# Editing a minibinder against a PepSY domain-containing protein

Our target is a PepSY domain-containing protein from Rhodobacterales.

Target sequence: MSEVSKTDSGFVVEAAAIARAFKITEEQVREEMRNGLISSRSESGAGEDEGRWRMTFYRADRAFRLVVDAEGEVLSRGSFPVTPRSRSVRRD

Starting binder: PRLFVRVSEESAEEARRAGGGRNWRRLLTLLMYNPRRGRIYIAPVPADASPAEIRRAARRLLREAAQ

Computed backbone of the complex, before any changes:
């Protein structure tokens, strides 16, 4: 089963893979990506990681990270805790 | 289908701290979620891309995601 596929513009990630990583439903993934509770970061590798890309999805205090090659092959994946980067403290 | 434009959250400072012997360079992330197919379409774009280049990449992504 492939969590990632290559496209002409980049990559396609199955929403189910993100849902499993965060232990939520696909509907929650859809809603939280729409409202910004899940955010993402993309990076290209240099040096020893040339030709690779890293995609990280953030939700609350967790992250899910994928590293892929030019063919879309997943070279590594993992979840880990992170310090939340965004806070909405301006509510009156 | 909705197109989301996301800027990478990593700073050069964070990248340097995270990996001393390797380099990961920030990209702009253009993202579109197709809820009918459960797919998230991602187009990484160079961080220094011009507005015109970003719009072109977004149009290409939209076409791919809409099929």
């Amino acid at each position: 089963m492939s969590e990632v596929s290559k496209t002409d513009s980049g990559f396609v990630v199955e929403a189910a893979a993100i849902a499993r990583a965060f232990k939520i439903t696909e509907e929650q993934v859809r809603e939280e990506m729409r409202n910004g509770l899940i955010s993402s970061r993309s990076e290209s590798g240099a040096g020893e990681d040339e030709g690779r890309w890293r995609m990280t999805f953030y939700r609350a205090d967790r992250a899910f990270r994928l590293v892929v090659d030019a063919e879309g092959e997943v070279l590594s994946r993992g979840s880990f805790p992170v310090t939340p980067r965004s806070r909405s403290v301006r509510r009156d | 289908p909705r197109l989301f434009v996301r800027v990478s959250e990593e700073s050069a400072e964070e990248a340097r701290r995270a990996g001393g012997g390797r380099n990961w360079r920030r990209l702009l992330t253009l993202l579109m979620y197709n809820p009918r197919r459960g797919r998230i379409y991602i187009a990484p774009v160079p961080a220094d891309a011009s507005p015109a280049e970003i719009r072109r990449a977004a149009r290409r992504l939209l076409r791919e995601a809409a099929q």

Every structure and effect here is computed, and none has been confirmed by experiment.

## Step 1: R2→P and E9→R

We begin in the binder's loops, where R2 lies against the like-charged target R34 and E9 has no stable partner. This variant may well bind as tightly as the starting design, which remains our template, the best design so far. P2 only grazes target R30 and R34, and R9 finds no partner, so easing that repulsion seems to buy little.

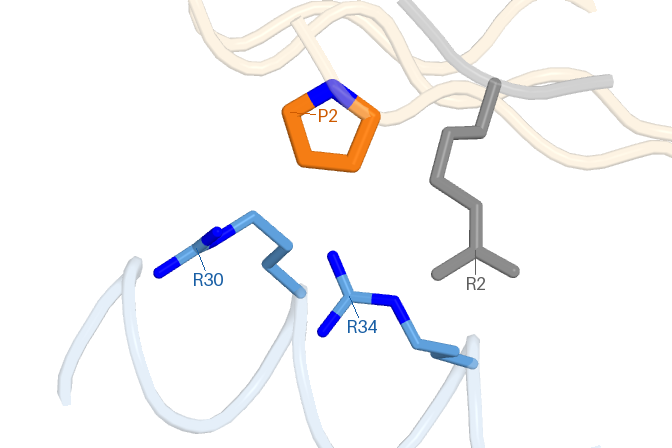
R2→P near target R30 and R34, with the old binder overlaid on the new pose, the old side chain gray, the new orange and target residues blue. Each close-up shows one of several predicted models, with close polar atoms joined by dashes; some don't hold up in repeat predictions, and the text doesn't count them.

## Step 2: R2→P, F4→V, G19→P and L27→K

Binder R2 touches target R34, F4 touches target M33 and R34, and G19 is free. Binder L27 pairs its backbone with target S42 and lies along S42 to S44.

These edits are predicted to strengthen binding, and all enter the template. K27 keeps the backbone bond and reaches target W53, while the other new residues make no lasting contact. Lysine's long chain may suit that aromatic ring, but we cannot separate its contribution.

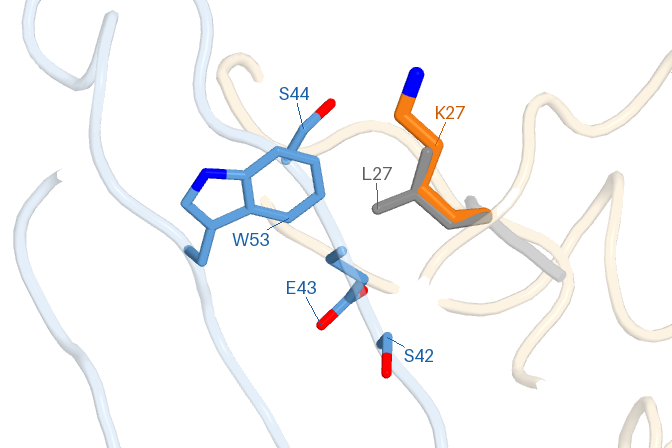
L27→K with target S42, E43, S44 and W53.

## Step 3: W24→E and P44→T

Binder W24 spreads over a target patch including E43, G45, R52 and R54, while P44 meets target S42 and W53. With these edits applied, predicted binding is greatly reduced, and we keep the template. E24 forms a salt bridge with target R54 but sits beside the negative E43, and T44 hardly reaches the target. A charge pair probably cannot replace the broad ring.

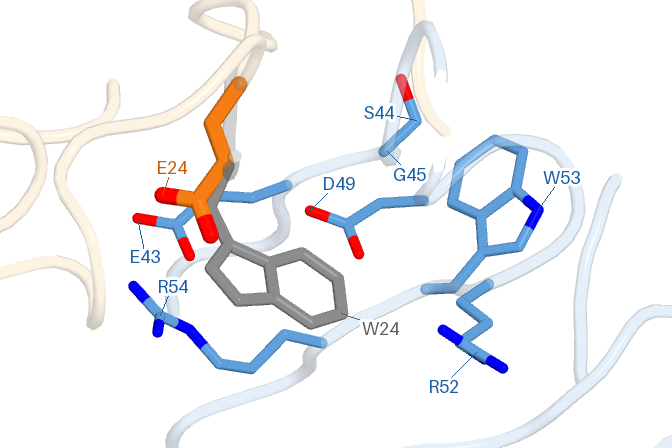
W24→E with target E43 to G45, D49 and R52 to R54.

## Step 4: Y33→T and P44→Y

Binder Y33 rests on the target's helical residues A15, V29, R30 and M33, and P44 on target S42 and W53. If we make both edits, the binder is expected to bind far worse, so neither stays. No reliable pose emerges, leaving no contacts to explain why.

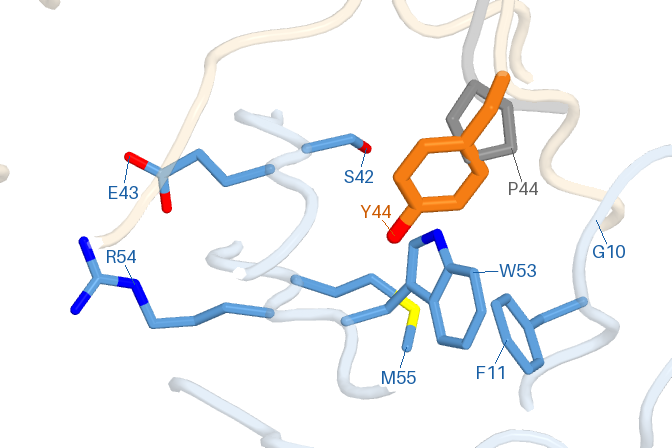
P44→Y with target residues including F11, S42 and W53.

## Step 5: V4→W and I42→Y

Binder V4 has no stable contact, while I42 pairs its backbone with target F11 and nestles against M55 and F57. Per the model, binding moves sharply downward, and the template stands. W4 reaches target M33 and R34, and Y42 adds target V13 and S40, but binder T29 and P44 each lose a contact with target S42. The extra bulk may displace these neighbours.

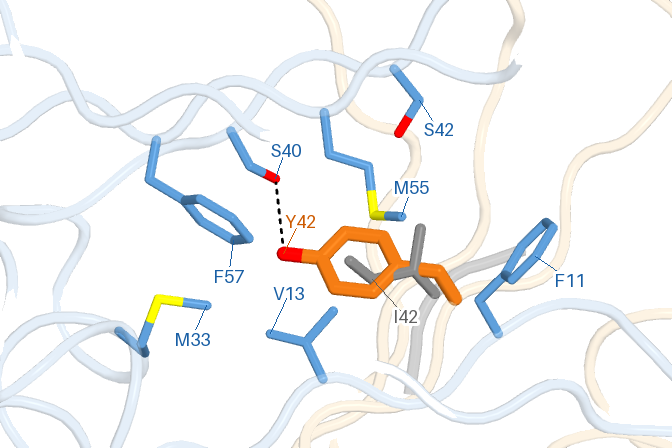
I42→Y with target residues including V13, S40, M55 and F57.

## Step 6: E9→R and G21→D

In the binder's loops, E9 is unengaged and G21 just brushes target R54. This variant is predicted to bind more tightly and becomes the template. D21 forms a salt bridge with target R54, and binder R6 and S8 gain hydrogen bonds to the target backbone. R9 has no steady partner, so the bridge is the likelier cause, though it is not tested alone.

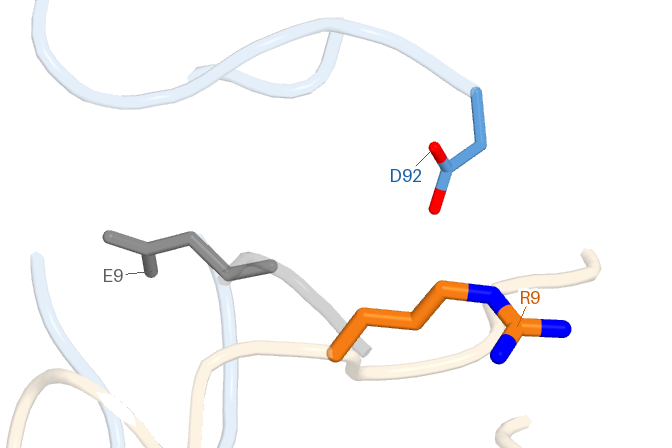
E9→R with target D92, the old binder overlaid on the new pose.

## Step 7: N23→V, W24→Y, K27→L and T29→L

Binder N23 bonds to target A46 and D49, W24 covers its broad patch, and K27 and T29 both hydrogen-bond to target S42. The calculations predict much weaker binding, and we drop the set. V23 loses target D49, Y24 loses target R52, W53 and V67, and L27 leaves target W53. L29 has no hydroxyl to bond with target S42. Lost coverage and lost hydrogen bonds could both matter.

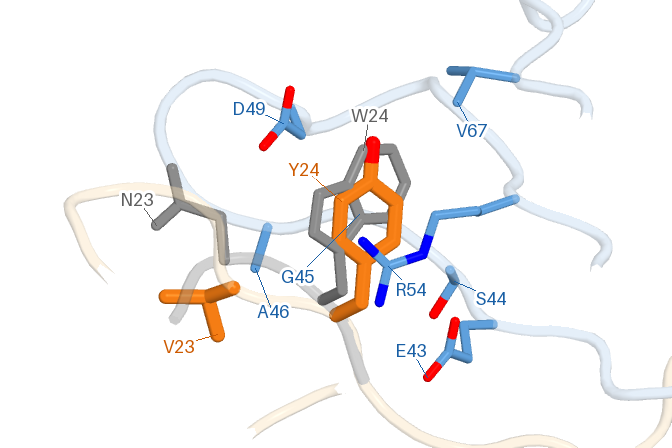
W24→Y and N23→V with target E43 to A46, D49, R54 and V67.

## Step 8: R25→L and Y33→R

Binder R25 pairs its backbone with target S44, and Y33 sits against the target helices. With these edits, binding is presumably much reduced in the model, so the template stays. L25 preserves the pairing, but R33 leaves target A15 and V29 and lies by R30, M33 and R34. Arginine is plausibly a poor match for this greasy, positively edged site.

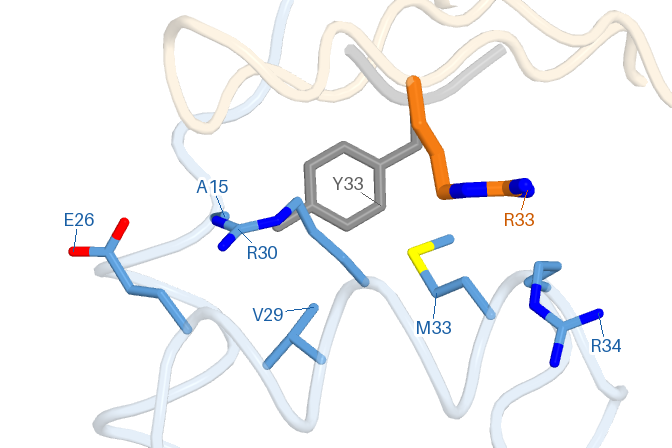
Y33→R with target A15, E26, V29, R30, M33 and R34.

## Step 9: R6→T and G38→N

Binder R6 bonds to the backbone of target M33 and R34, and G38 pairs with target A15. If both are changed, the binder is expected to bind about equally well, and we keep the template. T6 gives up those bonds, while N38 keeps its pairing, touches target R30 and bonds to the backbone of target E26. Loss and gain may cancel, or both may be small.

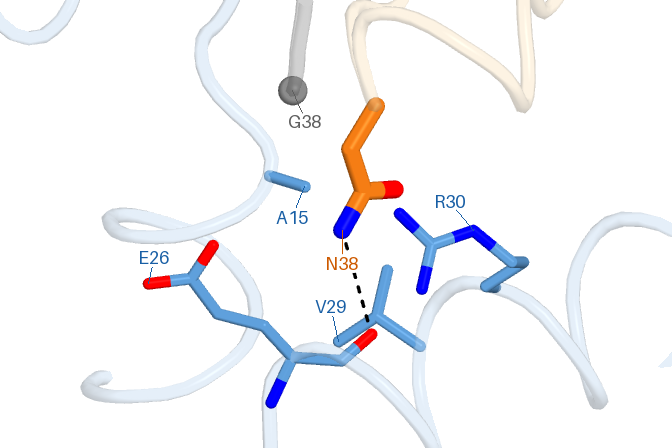
G38→N with target A15, E26, V29 and R30.

## Step 10: T29→W and G38→P

Both are binder strand residues, T29 bonding to target S42 and G38 to target A15. Modelled binding falls steeply, and we discard the pair. There is no trustworthy pose to inspect, although chemistry suggests two hazards: tryptophan is bulky, and proline lacks the backbone NH used in strand pairing.

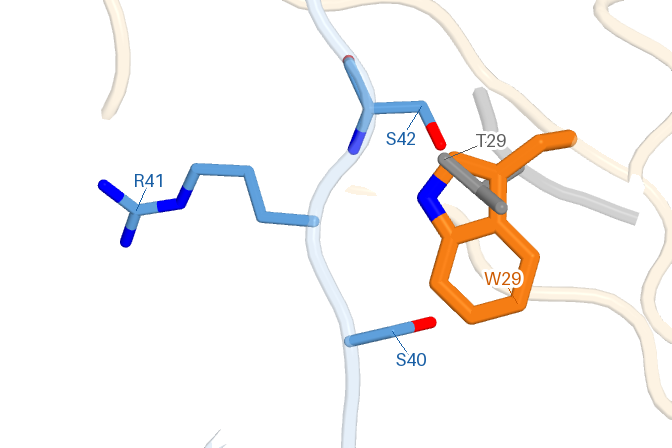
T29→W with target S40, R41 and S42.

## Step 11: E10→I, R25→L, P35→W and A43→N

These binder residues contact target R41, S44, R30 and S9, respectively. The variant is predicted to bind far less tightly and is set aside. I10 loses target R41, and binder S8 loses its bond to target S40. The other edited positions keep their partners, with W35 adding target R34. These modest shifts do not readily explain so large a drop.

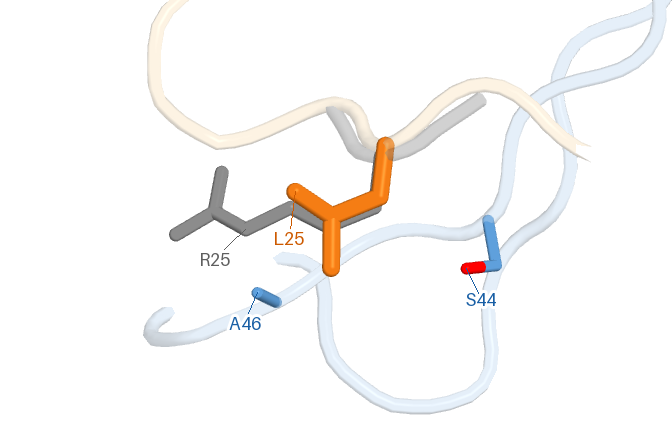
R25→L with target S44 and A46.

## Step 12: Y33→F and E64→A

Binder Y33 lies on the target helices, and E64, in the binder's second helix, hydrogen-bonds to target S9. The pair is predicted to weaken binding and is not kept. F33 retains target R30 and M33 but loses A15 and V29, and A64 only brushes target S9. Either the tyrosine hydroxyl or the glutamate's bonds could be what is missed.

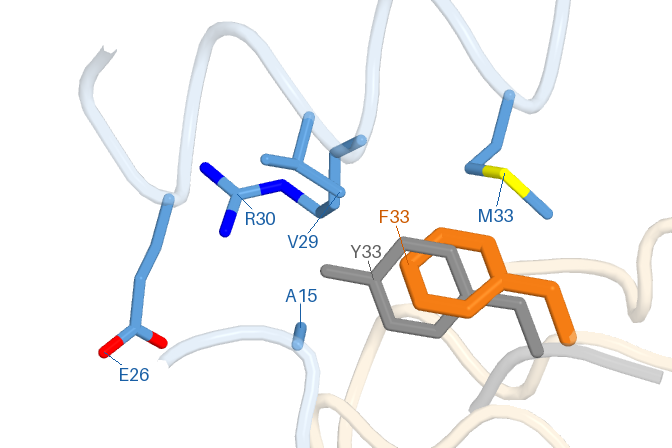
Y33→F with target A15, E26, V29, R30 and M33.

## Step 13: T29→S and I40→N

Binder T29 bonds to both the side chain and backbone of target S42, and I40 sits among target V13, A15 and M33. With these edits, computed binding is greatly reduced, and the template holds. S29 loses the bond to the backbone. N40 stays paired with target V13 but puts a polar amide against target I18 and M33, which is probably costly.

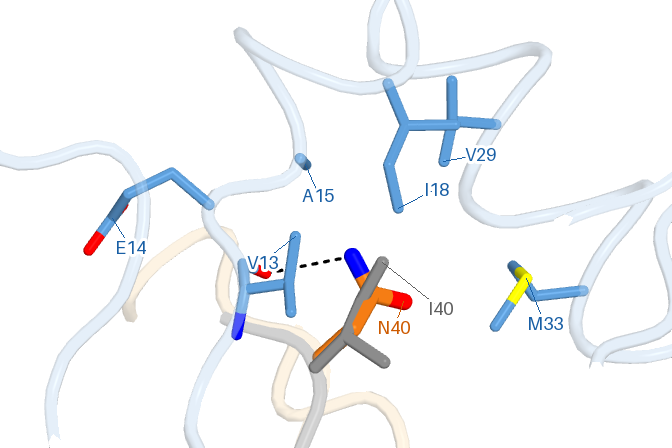
I40→N with target V13 to A15, I18, V29 and M33.

## Step 14: N23→E and G38→T

Binder N23 bonds to target A46 and D49, and G38 pairs with target A15. If we make these edits, we expect far worse binding, so we leave them behind. Both backbone pairings survive, but E23 loses target D49, and binder Y33 slips off target A15 and R30. An acid may be unwelcome near that aspartate, and branched threonine may disturb the tyrosine's seat.

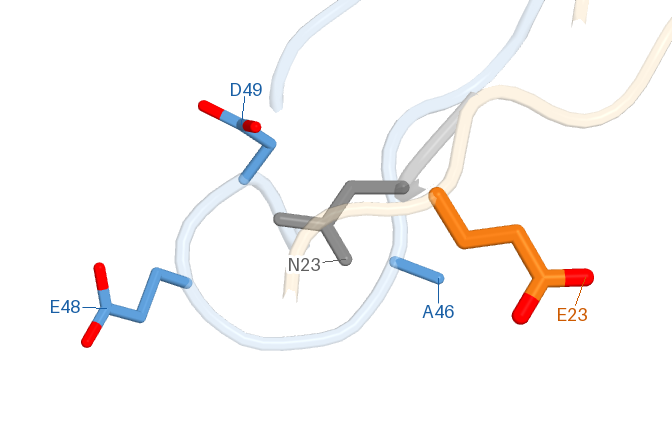
N23→E with target A46, E48 and D49.

## Step 15: R6→E, E10→Y, E14→A and Y33→M

Binder R6 bonds to target M33 and R34, and Y33 rests on the same helix. Binder E10 bonds to target R41, which binder E14 grazes.

Per the model, binding moves downward, and the template is unchanged. E6 and A14 have no stable partners, Y10 leans on target R41, and M33 on the binder misses target A15 and V29. That echoes the arginine and phenylalanine variants and may contribute.

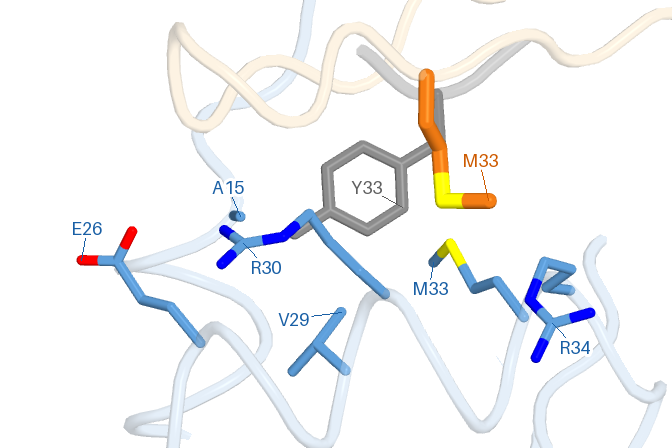
Y33→M with target A15, E26, V29, R30, M33 and R34.

## Step 16: S8→E and N23→G

Binder S8 bonds to the backbone of target S40, and N23 to target A46 and D49. This variant is predicted to bind more tightly, and we adopt it. E8 keeps its bond, touches target S39 and forms a salt bridge with target R41, while binder E14 gains one with target R85. G23 retains only the backbone pairing, and binder R6 loses its bonds. Better charge matching plausibly outweighs those losses, and glycine may also ease the loop.

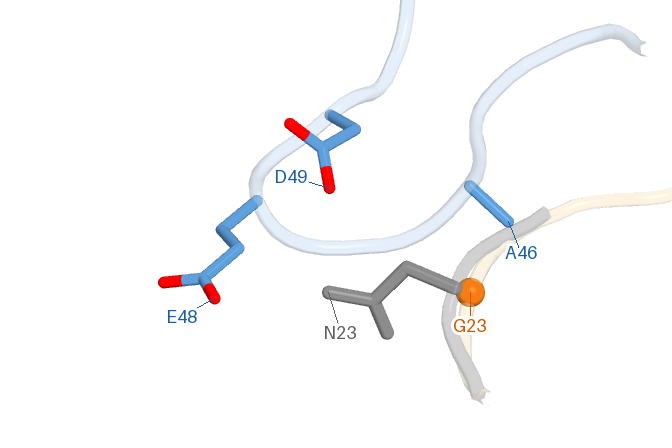
N23→G with target A46, E48 and D49.

## Step 17: A18→R and L61→M

Binder A18 is an unengaged loop residue, and helical L61 skims target S9. The calculations predict weaker binding, so neither edit is kept. R18 forms a salt bridge with target E43 but approaches the positive target R65, and binder D21 no longer rests against target R54. The new bridge may cost more than it returns.

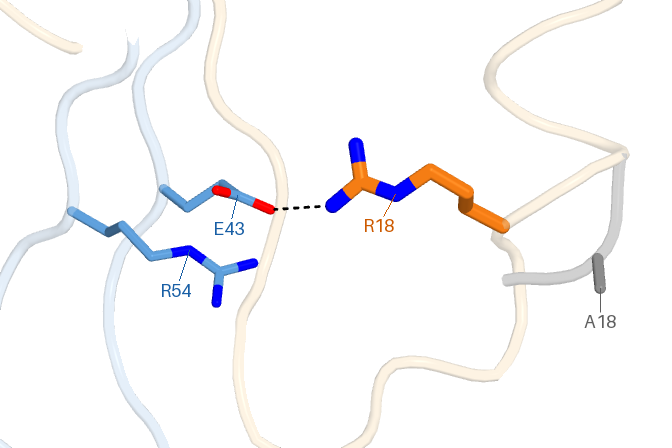
A18→R with target E43 and R54.

## Step 18: L3→P and G23→N

Binder L3 has no lasting contact, and G23 pairs with target A46. With both edits applied, predicted binding is reduced, and we keep the template. N23 keeps the pairing without recovering target D49. P3 has no steady partner, but neighbouring V4 loses the contacts it makes in the template with target M33 and R34. Either edit could be responsible.

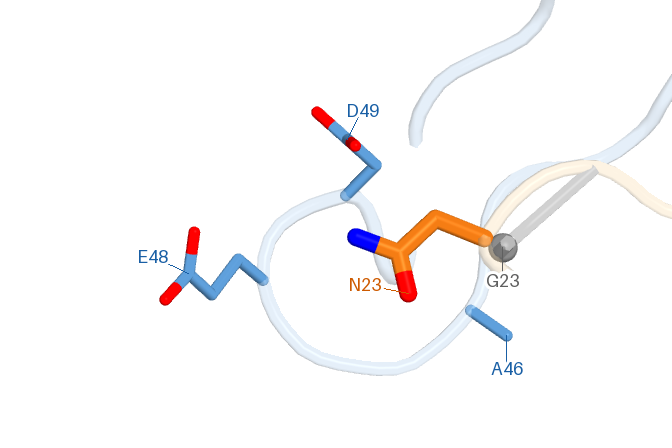
G23→N with target A46, E48 and D49.

## What this target wants

The best design comes from step 16 and is predicted to bind far better than the start. It carries R2→P, F4→V, S8→E, E9→R, G19→P, G21→D, N23→G and L27→K.

Final binder: PPLVVRVERESAEEARRAPGDRGWRRKLTLLMYNPRRGRIYIAPVPADASPAEIRRAARRLLREAAQ

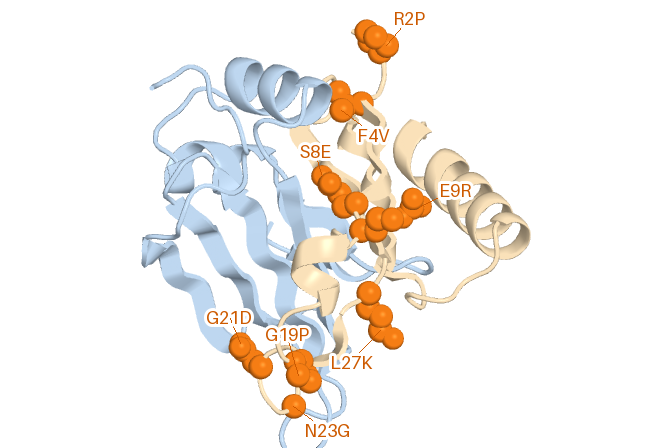
The final complex, target pale blue and binder pale orange, with side chains that differ from the start as orange spheres.

The predictions favor backbone pairing along two target segments: binder positions 23, 25 and 27 with target A46, S44 and S42, and binder positions 38, 40 and 42 with target A15, V13 and F11. On that frame, they favor a broad tryptophan at 24, a hydrogen-bonding threonine at 29, tyrosine at 33 and hydrophobic isoleucines at 40 and 42. Around it, the best design has acids at 8 and 21 facing target R41 and R54, glycine at 23, K27 and P44 against target W53, and E64 bonded to target S9.

They disfavor shrinking binder W24, replacing T29 or Y33, a polar residue at 40, extra bulk at 42 and a positive charge near target R65. Binder position 38 appears to accept asparagine, whereas variants with proline or threonine fare poorly. Since every step combines edits, each of these preferences remains an inference.